# Nanobody mutations against immunity protein 53

The only histidine in immunity protein 53, a Bacteroidota protein, sits in a loop between acidic side chains and a greasy patch. The starting nanobody's CDR3 lies right against it. Structures and outcomes alike were computed, not measured, so every binding effect below is a prediction.

Target: MKKITVKEPITGETLVLLGQPEDYNGSQGWRIITPEKDSFVMIEQDGTWQVVDDEIHPEIVEAIGKALRTYARYNSLS

Starting nanobody: EVQLVESGGGVVQPGGSLRLSCVASRILTDDTYMAWYRQTPGNQRDWLATIGVGNKTTYADSVKGRFTVSRDNAKNTVYLQMNSLRPEDTALYYCRDVFRPYWGQGTLVTVSS

Predicted complex (target, then binder):
Amino acid sequence: MKKITVKEPITGETLVLLGQPEDYNGSQGWRIITPEKDSFVMIEQDGTWQVVDDEIHPEIVEAIGKALRTYARYNSLS
Amino acid sequence: EVQLVESGGGVVQPGGSLRLSCVASRILTDDTYMAWYRQTPGNQRDWLATIGVGNKTTYADSVKGRFTVSRDNAKNTVYLQMNSLRPEDTALYYCRDVFRPYWGQGTLVTVSS
Repeated sequence: MKKITVKEPITGETLVLLGQPEDYNGSQGWRIITPEKDSFVMIEQDGTWQVVDDEIHPEIVEAIGKALRTYARYNSLS
Repeated sequence: EVQLVESGGGVVQPGGSLRLSCVASRILTDDTYMAWYRQTPGNQRDWLATIGVGNKTTYADSVKGRFTVSRDNAKNTVYLQMNSLRPEDTALYYCRDVFRPYWGQGTLVTVSS
């Protein structure tokens, strides 16, 4: 699992999440785990991030997706 | 699906105090991020305060020192203690789970002489 640091878009508060790559229907997705241990899967389709198994605030989803793209660049996405 | 019910609003004079309550339909823990917002007609909701992991609190500059957020996990309730109220604090007040897109009905606070 990977530590993902995200700035909450309204407050600027640092949120610390865990992420793990996970295949979803042949696409590379990410399982995101919140501090209270809820989890959900994110995929990127057509340049936008979506949550496939839960209802998460859209601005939070976008912030996580941005962090995932930055993380992938630094770590040479396989 | 999370439901949130705000209460404790009312009419109060400038300089007065109120405590708002937010009862959640699910179990809250010390790791749950909850926040308070307010909204005046025709404007976006303004963030006021957050309580998060380990009961760490963060406040908007406009309310820092006057408002205090806390929670009682045994009652699934988050509180907003508002002191030294001013007419510009008149608004509809909401609580929210930071990760979820749900809003309650809000509780109205009116500060007038």

Numbering runs sequentially along each chain, not by an antibody scheme. The histidine is the target's H57. In the starting model, the binder's F99 paired with it backbone to backbone and pushed its ring among the target's L15, L17, T34 and I60. The binder's R96 hydrogen-bonded to H57, and P101 rested on E55, I56 and H57. Two more arginines met acids: R100 bridged the target's D38 and D54, and R26 in CDR1 paired with E36.

## Trial 1: T32->N and F99->N

Bearing the T32->N and F99->N substitutions, the binder was predicted to bind the target less strongly, so the start remained the best design so far. T32, in CDR1, had hydrogen-bonded to the target's E36, while F99, in CDR3, filled the greasy patch. The model gave no dependable placement for either asparagine. A polar amide probably suits that patch poorly, though the pair was not separated.

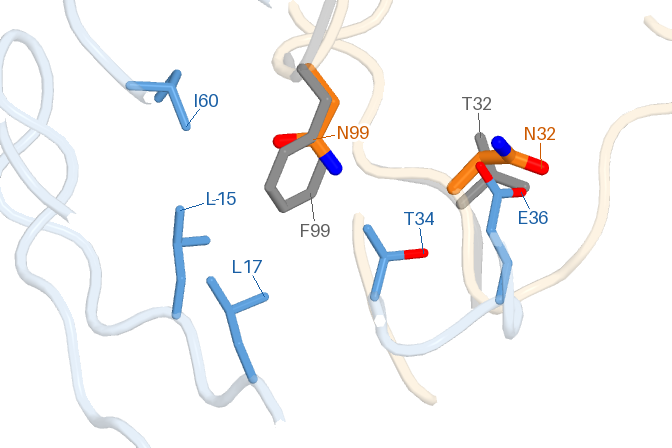
Close-up of T32->N and F99->N laid onto the earlier design's pose, with the old side chains gray, the new ones orange and target residues L15, L17, T34, E36 and I60 blue. These views use one predicted model apiece and draw its polar contacts as dashes; the text goes by what most predictions agree on, which may be fewer bonds.

## Trial 2: T50->Q, F99->N and Y102->K

The variant with T50->Q, F99->N and Y102->K was predicted to associate with the target less readily than the best design so far, and was dropped. T50, in CDR2, had only light contact with the target's T11 and E13; Y102, in CDR3, hydrogen-bonded to E55. The new contacts could not be read reliably. Loss of the F99 ring is again a plausible cause, but the other two mutations may have contributed.

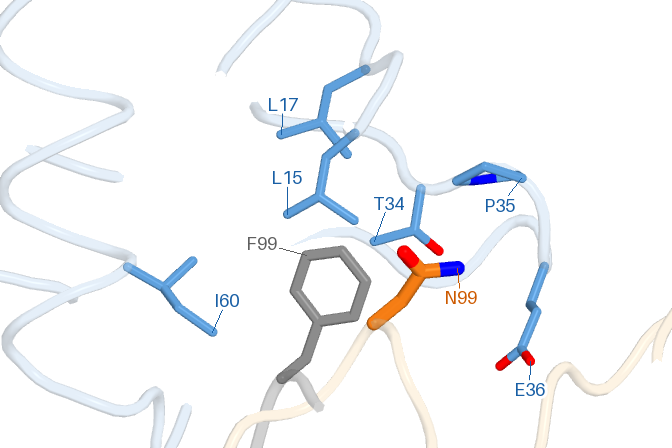
Close-up of F99->N beside target residues L15, L17, T34, P35, E36 and I60.

## Trial 3: T32->S and P101->D

As a result of T32->S and P101->D, predicted affinity toward the target was neither gained nor lost to any clear degree, and the best design so far stayed in place. S32 kept the hydrogen bond to the target's E36. D101 gained a backbone pairing with E55 and still touched H57, but R100 and Y102 lost their hydrogen bonds to E55. Placing an acid beside acidic E55 may have offset the new pairing.

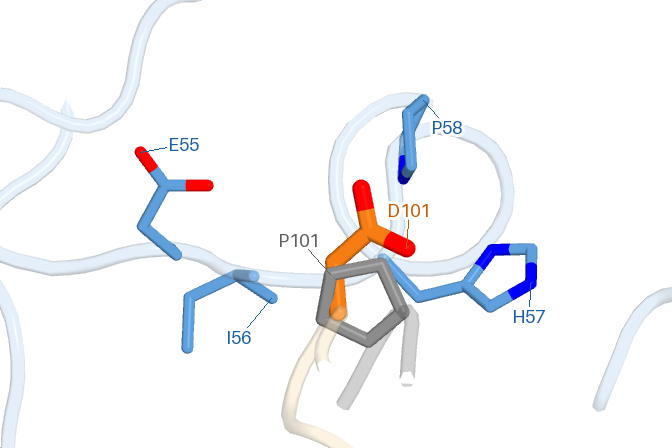
Close-up of P101->D with target residues E55, I56, H57 and P58.

## Trial 4: T58->N, R100->K and P101->V

Bearing the T58->N, R100->K and P101->V substitutions, the binder was predicted to bind the target more strongly. All three were carried forward. K100 kept both salt bridges, to the target's D38 and D54, and its backbone now hydrogen-bonded to H57. V101 still rested on E55, I56 and H57 and added a backbone pairing with E55. N58, in CDR2, touched only T11, and lightly. Elsewhere, R96 gained a salt bridge with E59, while Y102 lost its bond to E55. The extra backbone pairing probably helped, but the mutations came together and cannot be ranked.

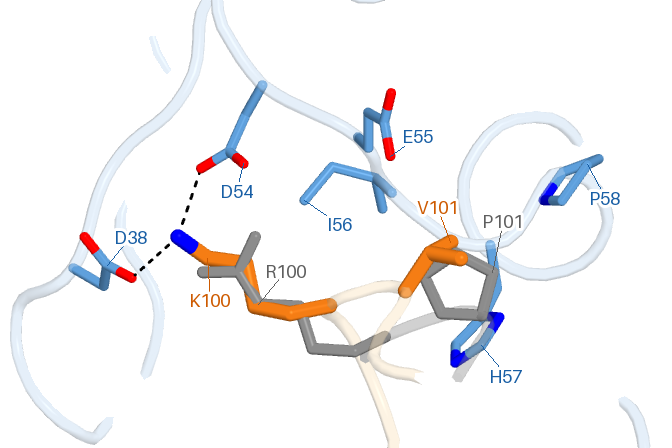
Close-up of R100->K and P101->V with target residues D38, D54, E55, I56, H57 and P58.

## Trial 5: Y33->F and F99->Q

The variant with Y33->F and F99->Q was predicted to associate far less readily than the best design so far, which was kept. Y33, in CDR1, had sat against the target's L15, near F99's patch. Neither new side chain could be placed with confidence. Since phenylalanine stays aromatic, the polar glutamine at 99 is the likelier culprit, though this trial could not prove it.

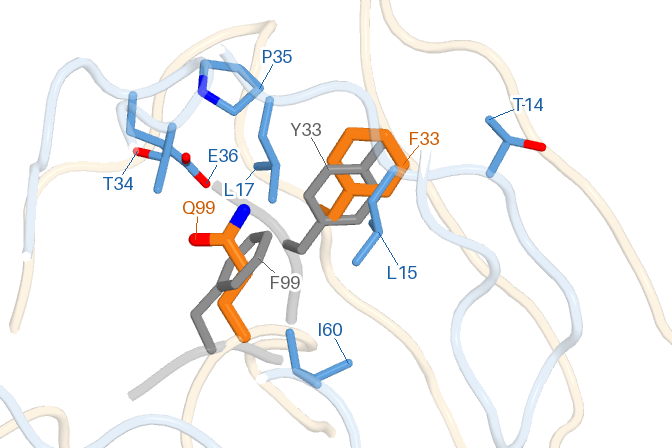
Close-up of Y33->F and F99->Q with target residues T14, L15, L17, T34, P35, E36 and I60.

## Trial 6: Y33->E, N58->H and D97->Q

As a result of Y33->E, N58->H and D97->Q, much of the predicted affinity toward the target was lost, and none was kept. Y33 had covered the target's L15, N58 had brushed T11, and D97, in CDR3, sat near like-charged E36 while its backbone hydrogen-bonded to H57. No reliable new contacts emerged. A charged glutamate against L15 is a likely problem, but its share is unknown.

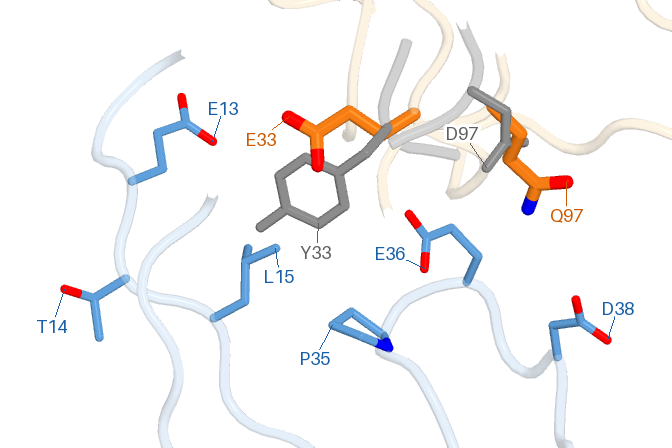
Close-up of Y33->E and D97->Q with target residues E13, T14, L15, P35, E36 and D38.

## Trial 7: R26->A and R96->K

Bearing the R26->A and R96->K substitutions, the binder was predicted to bind the target far less strongly, so neither went forward. R26 had held a salt bridge with the target's E36; R96 had contacted H57 and paired with E59. The new pose was too uncertain to interpret. Alanine cannot replace the charge at 26, whereas lysine keeps the one at 96, so the first loss may matter more.

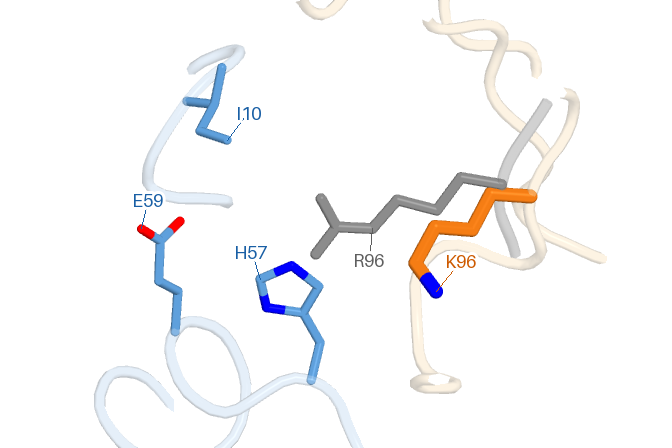
Close-up of R96->K with target residues I10, H57 and E59.

## Trial 8: R26->H and Y33->V

The variant with R26->H and Y33->V was predicted to associate far less readily than the best design so far, which again stood. The mutations replaced R26's salt bridge with the target's E36 and Y33's contact with L15, and the model settled on no trustworthy substitute for either. Histidine is often uncharged, which may have weakened the pairing with E36; the smaller valine may also have cost contact.

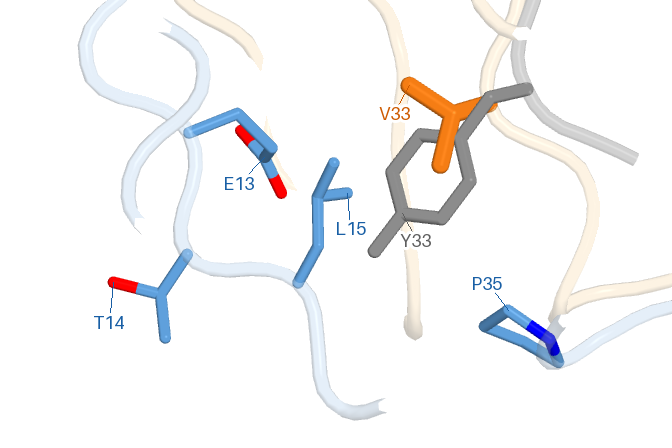
Close-up of Y33->V with target residues E13, T14, L15 and P35.

## Trial 9: Y33->S, V98->I and V101->G

As a result of Y33->S, V98->I and V101->G, predicted affinity toward the target was largely lost, and the mutations were discarded. Y33 had covered the target's L15. V98, in CDR3, had grazed E8, H57 and I60, and V101 had lain on E55, I56 and H57 as well as pairing with E55's backbone. The variant's own contacts were unclear. Serine and glycine both remove bulk, a probable but unseparated cause.

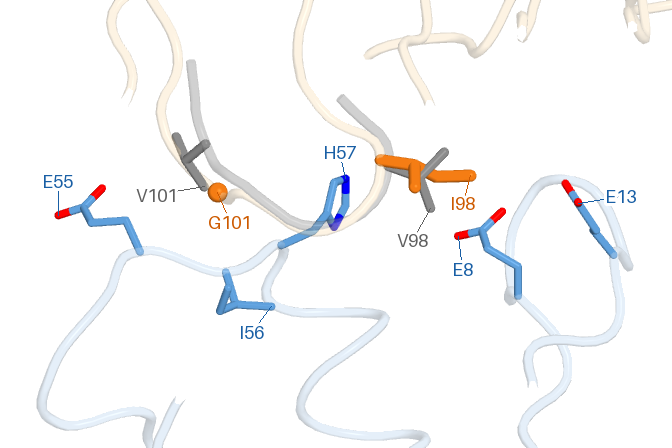
Close-up of V98->I and V101->G with target residues E8, E13, E55, I56 and H57.

## Trial 10: D31->S, R96->Q and F99->A

Bearing the D31->S, R96->Q and F99->A substitutions, the binder was predicted to bind the target far less strongly, and the best design so far was unchanged. D31, in CDR1, had touched the target's P35 and E36; R96 had contacted H57 and E59. No firm placement was found for the replacements. Alanine is nonpolar but too small to fill F99's patch, which probably contributed.

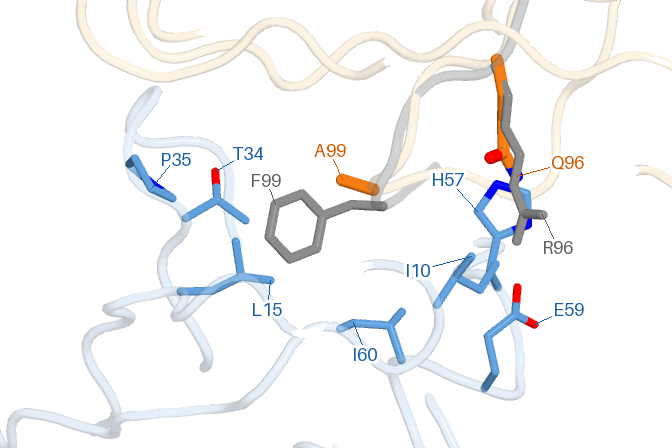
Close-up of R96->Q and F99->A laid onto the earlier design's pose, with target residues I10, L15, T34, P35, H57, E59 and I60.

## Trial 11: T50->L

The T50->L variant was predicted to associate with the target more readily than the best design so far, and the mutation was carried forward. In CDR2, T50 had only skimmed the target's T11 and E13; L50 rested firmly against E13. As the only mutation, it earns the credit. The larger side chain probably gained from fuller contact.

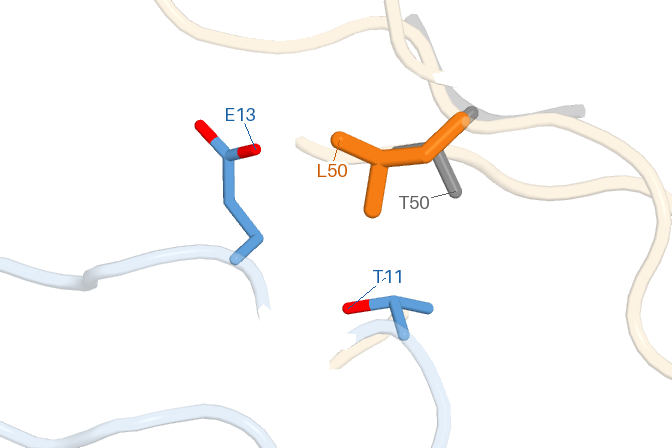
Close-up of T50->L with target residues T11 and E13.

## Trial 12: V53->L and R96->Y

As a result of V53->L and R96->Y, predicted affinity toward the target was gained, and both mutations were carried forward. L53, in CDR2, touched the target's P35 more lightly than V53 had. Y96 gave up H57 and E59 for a hydrogen bond to E8 and contact with I10. Some neighbouring contacts were lost, but F99 also reached P35. Tyrosine's mix of aromatic ring and polar group probably suited the new spot, though the pair was not split.

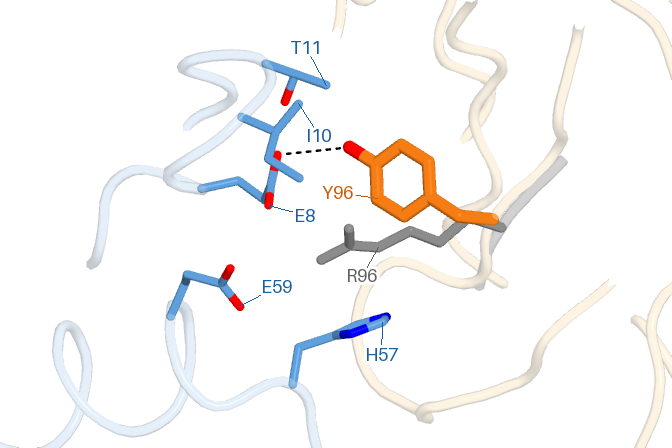
Close-up of R96->Y with target residues E8, I10, T11, H57 and E59.

## Trial 13: T32->I, D97->Q and V101->G

Bearing the T32->I, D97->Q and V101->G substitutions, the binder was predicted to bind the target far less strongly, so all three were dropped. T32 had hydrogen-bonded to the target's E36, D97's backbone to H57, and V101 had covered E55, I56 and H57. The replacements had no dependable pose. Isoleucine cannot make T32's side-chain hydrogen bond, one possible cause among three.

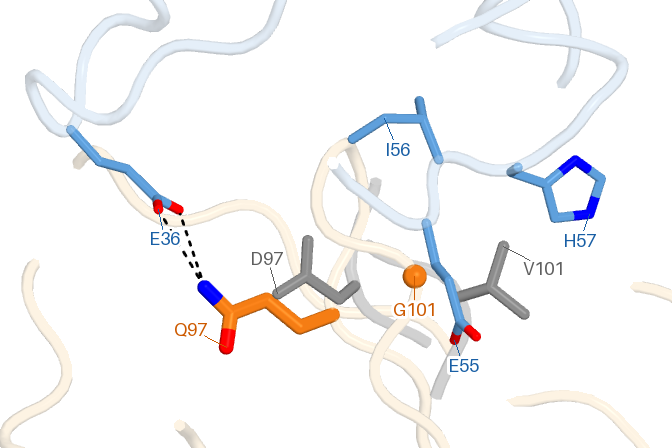
Close-up of D97->Q and V101->G with target residues E36, E55, I56 and H57.

## Trial 14: L53->I and D97->S

The variant with L53->I and D97->S was predicted to associate less readily than the best design so far, which was retained. I53 still met the target's P35 lightly, and S97 kept its backbone hydrogen bond to H57. R26 gained a salt bridge with D38, while D31 lost contact with E36. These modest shifts do not explain the result.

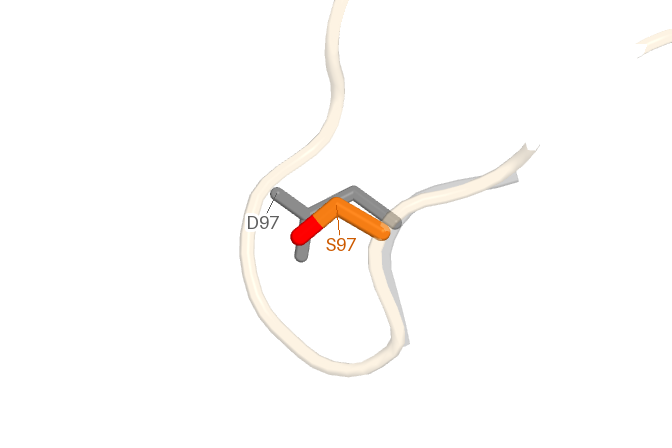
Close-up of D97->S, with no target residue close enough to be drawn.

## Trial 15: V98->P and K100->S

As a result of V98->P and K100->S, much of the predicted affinity toward the target was lost, and neither was kept. V98 had rested on the target's E8, and K100 had bridged D38 and D54. The new arrangement could not be trusted. Serine carries no charge to answer the two aspartates, a likely cause, although proline may also have disturbed the loop.

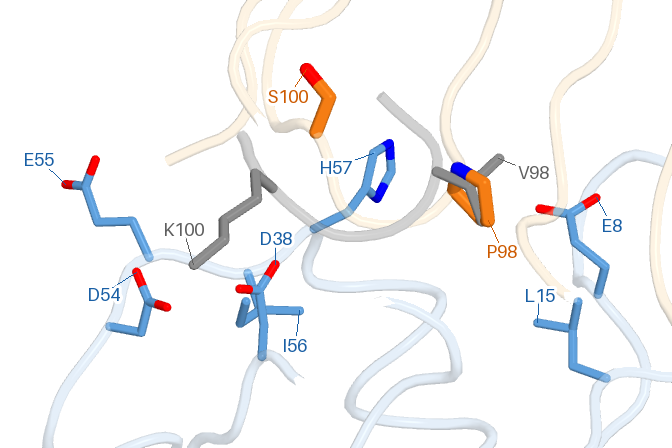
Close-up of V98->P and K100->S with target residues E8, L15, D38, D54, E55, I56 and H57.

## Trial 16: T32->S and T57->L

Bearing the T32->S and T57->L substitutions, the binder was predicted to bind the target with about the same strength, so the best design so far was not replaced. S32 kept the hydrogen bond to the target's E36 but lost some contact with it. Position 57, in CDR2, had no steady target contact before or after, which may be why leucine there changed little.

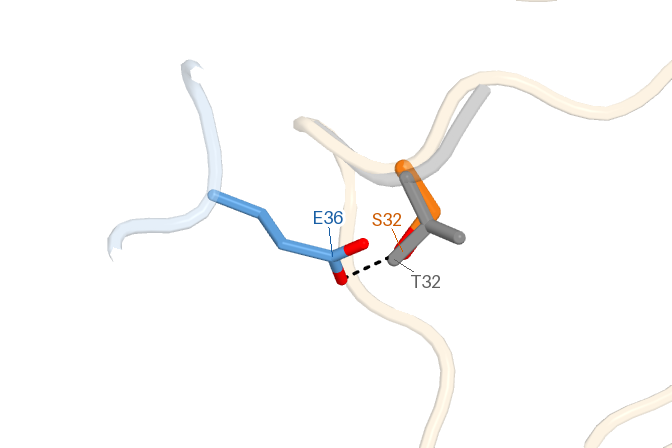
Close-up of T32->S with target residue E36.

## The overall best design

The best design overall was the one from trial 12, carrying T50->L, V53->L, T58->N, R96->Y, R100->K and P101->V. It was predicted to bind far better than the start, with moderate confidence in its modelled interface.

Final nanobody: EVQLVESGGGVVQPGGSLRLSCVASRILTDDTYMAWYRQTPGNQRDWLALIGLGNKTNYADSVKGRFTVSRDNAKNTVYLQMNSLRPEDTALYYCYDVFKVYWGQGTLVTVSS

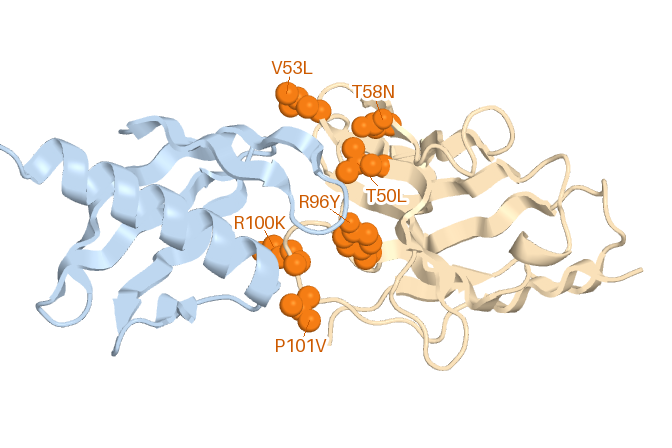
The whole final complex, with the target pale blue, the binder pale orange and the side chains that differ from the start shown as orange spheres.

## What this target wants from a binder

The predictions favor a large aromatic at binder position 99, set among the target's L15, L17, T34, P35 and I60. Asparagine, glutamine and alanine all accompanied losses there, though never alone. Tyrosine at 33, beside L15, also looks worth keeping: every replacement fell in company with other mutations.

Around this greasy center, the target's acids favor positive charge at two places. Arginine at 26 answers E36, and lysine or arginine at 100 answers D38 and D54. Position 96 is different: tyrosine, reaching E8 and I10, came with a gain, while lysine and glutamine came with losses in an earlier design.

Position 50 gives the clearest lesson, since leucine alone improved the prediction. Position 101 favors valine over glycine, with aspartate roughly neutral against the original proline. At 32, threonine or serine keeps the hydrogen bond to E36. Valine at 98 and aspartate at 97 are best left alone, though their replacements were never tested singly.

Above all, the predictions advise against polar or undersized side chains in the greasy patch, and against removing the positive charges that face the target's acids.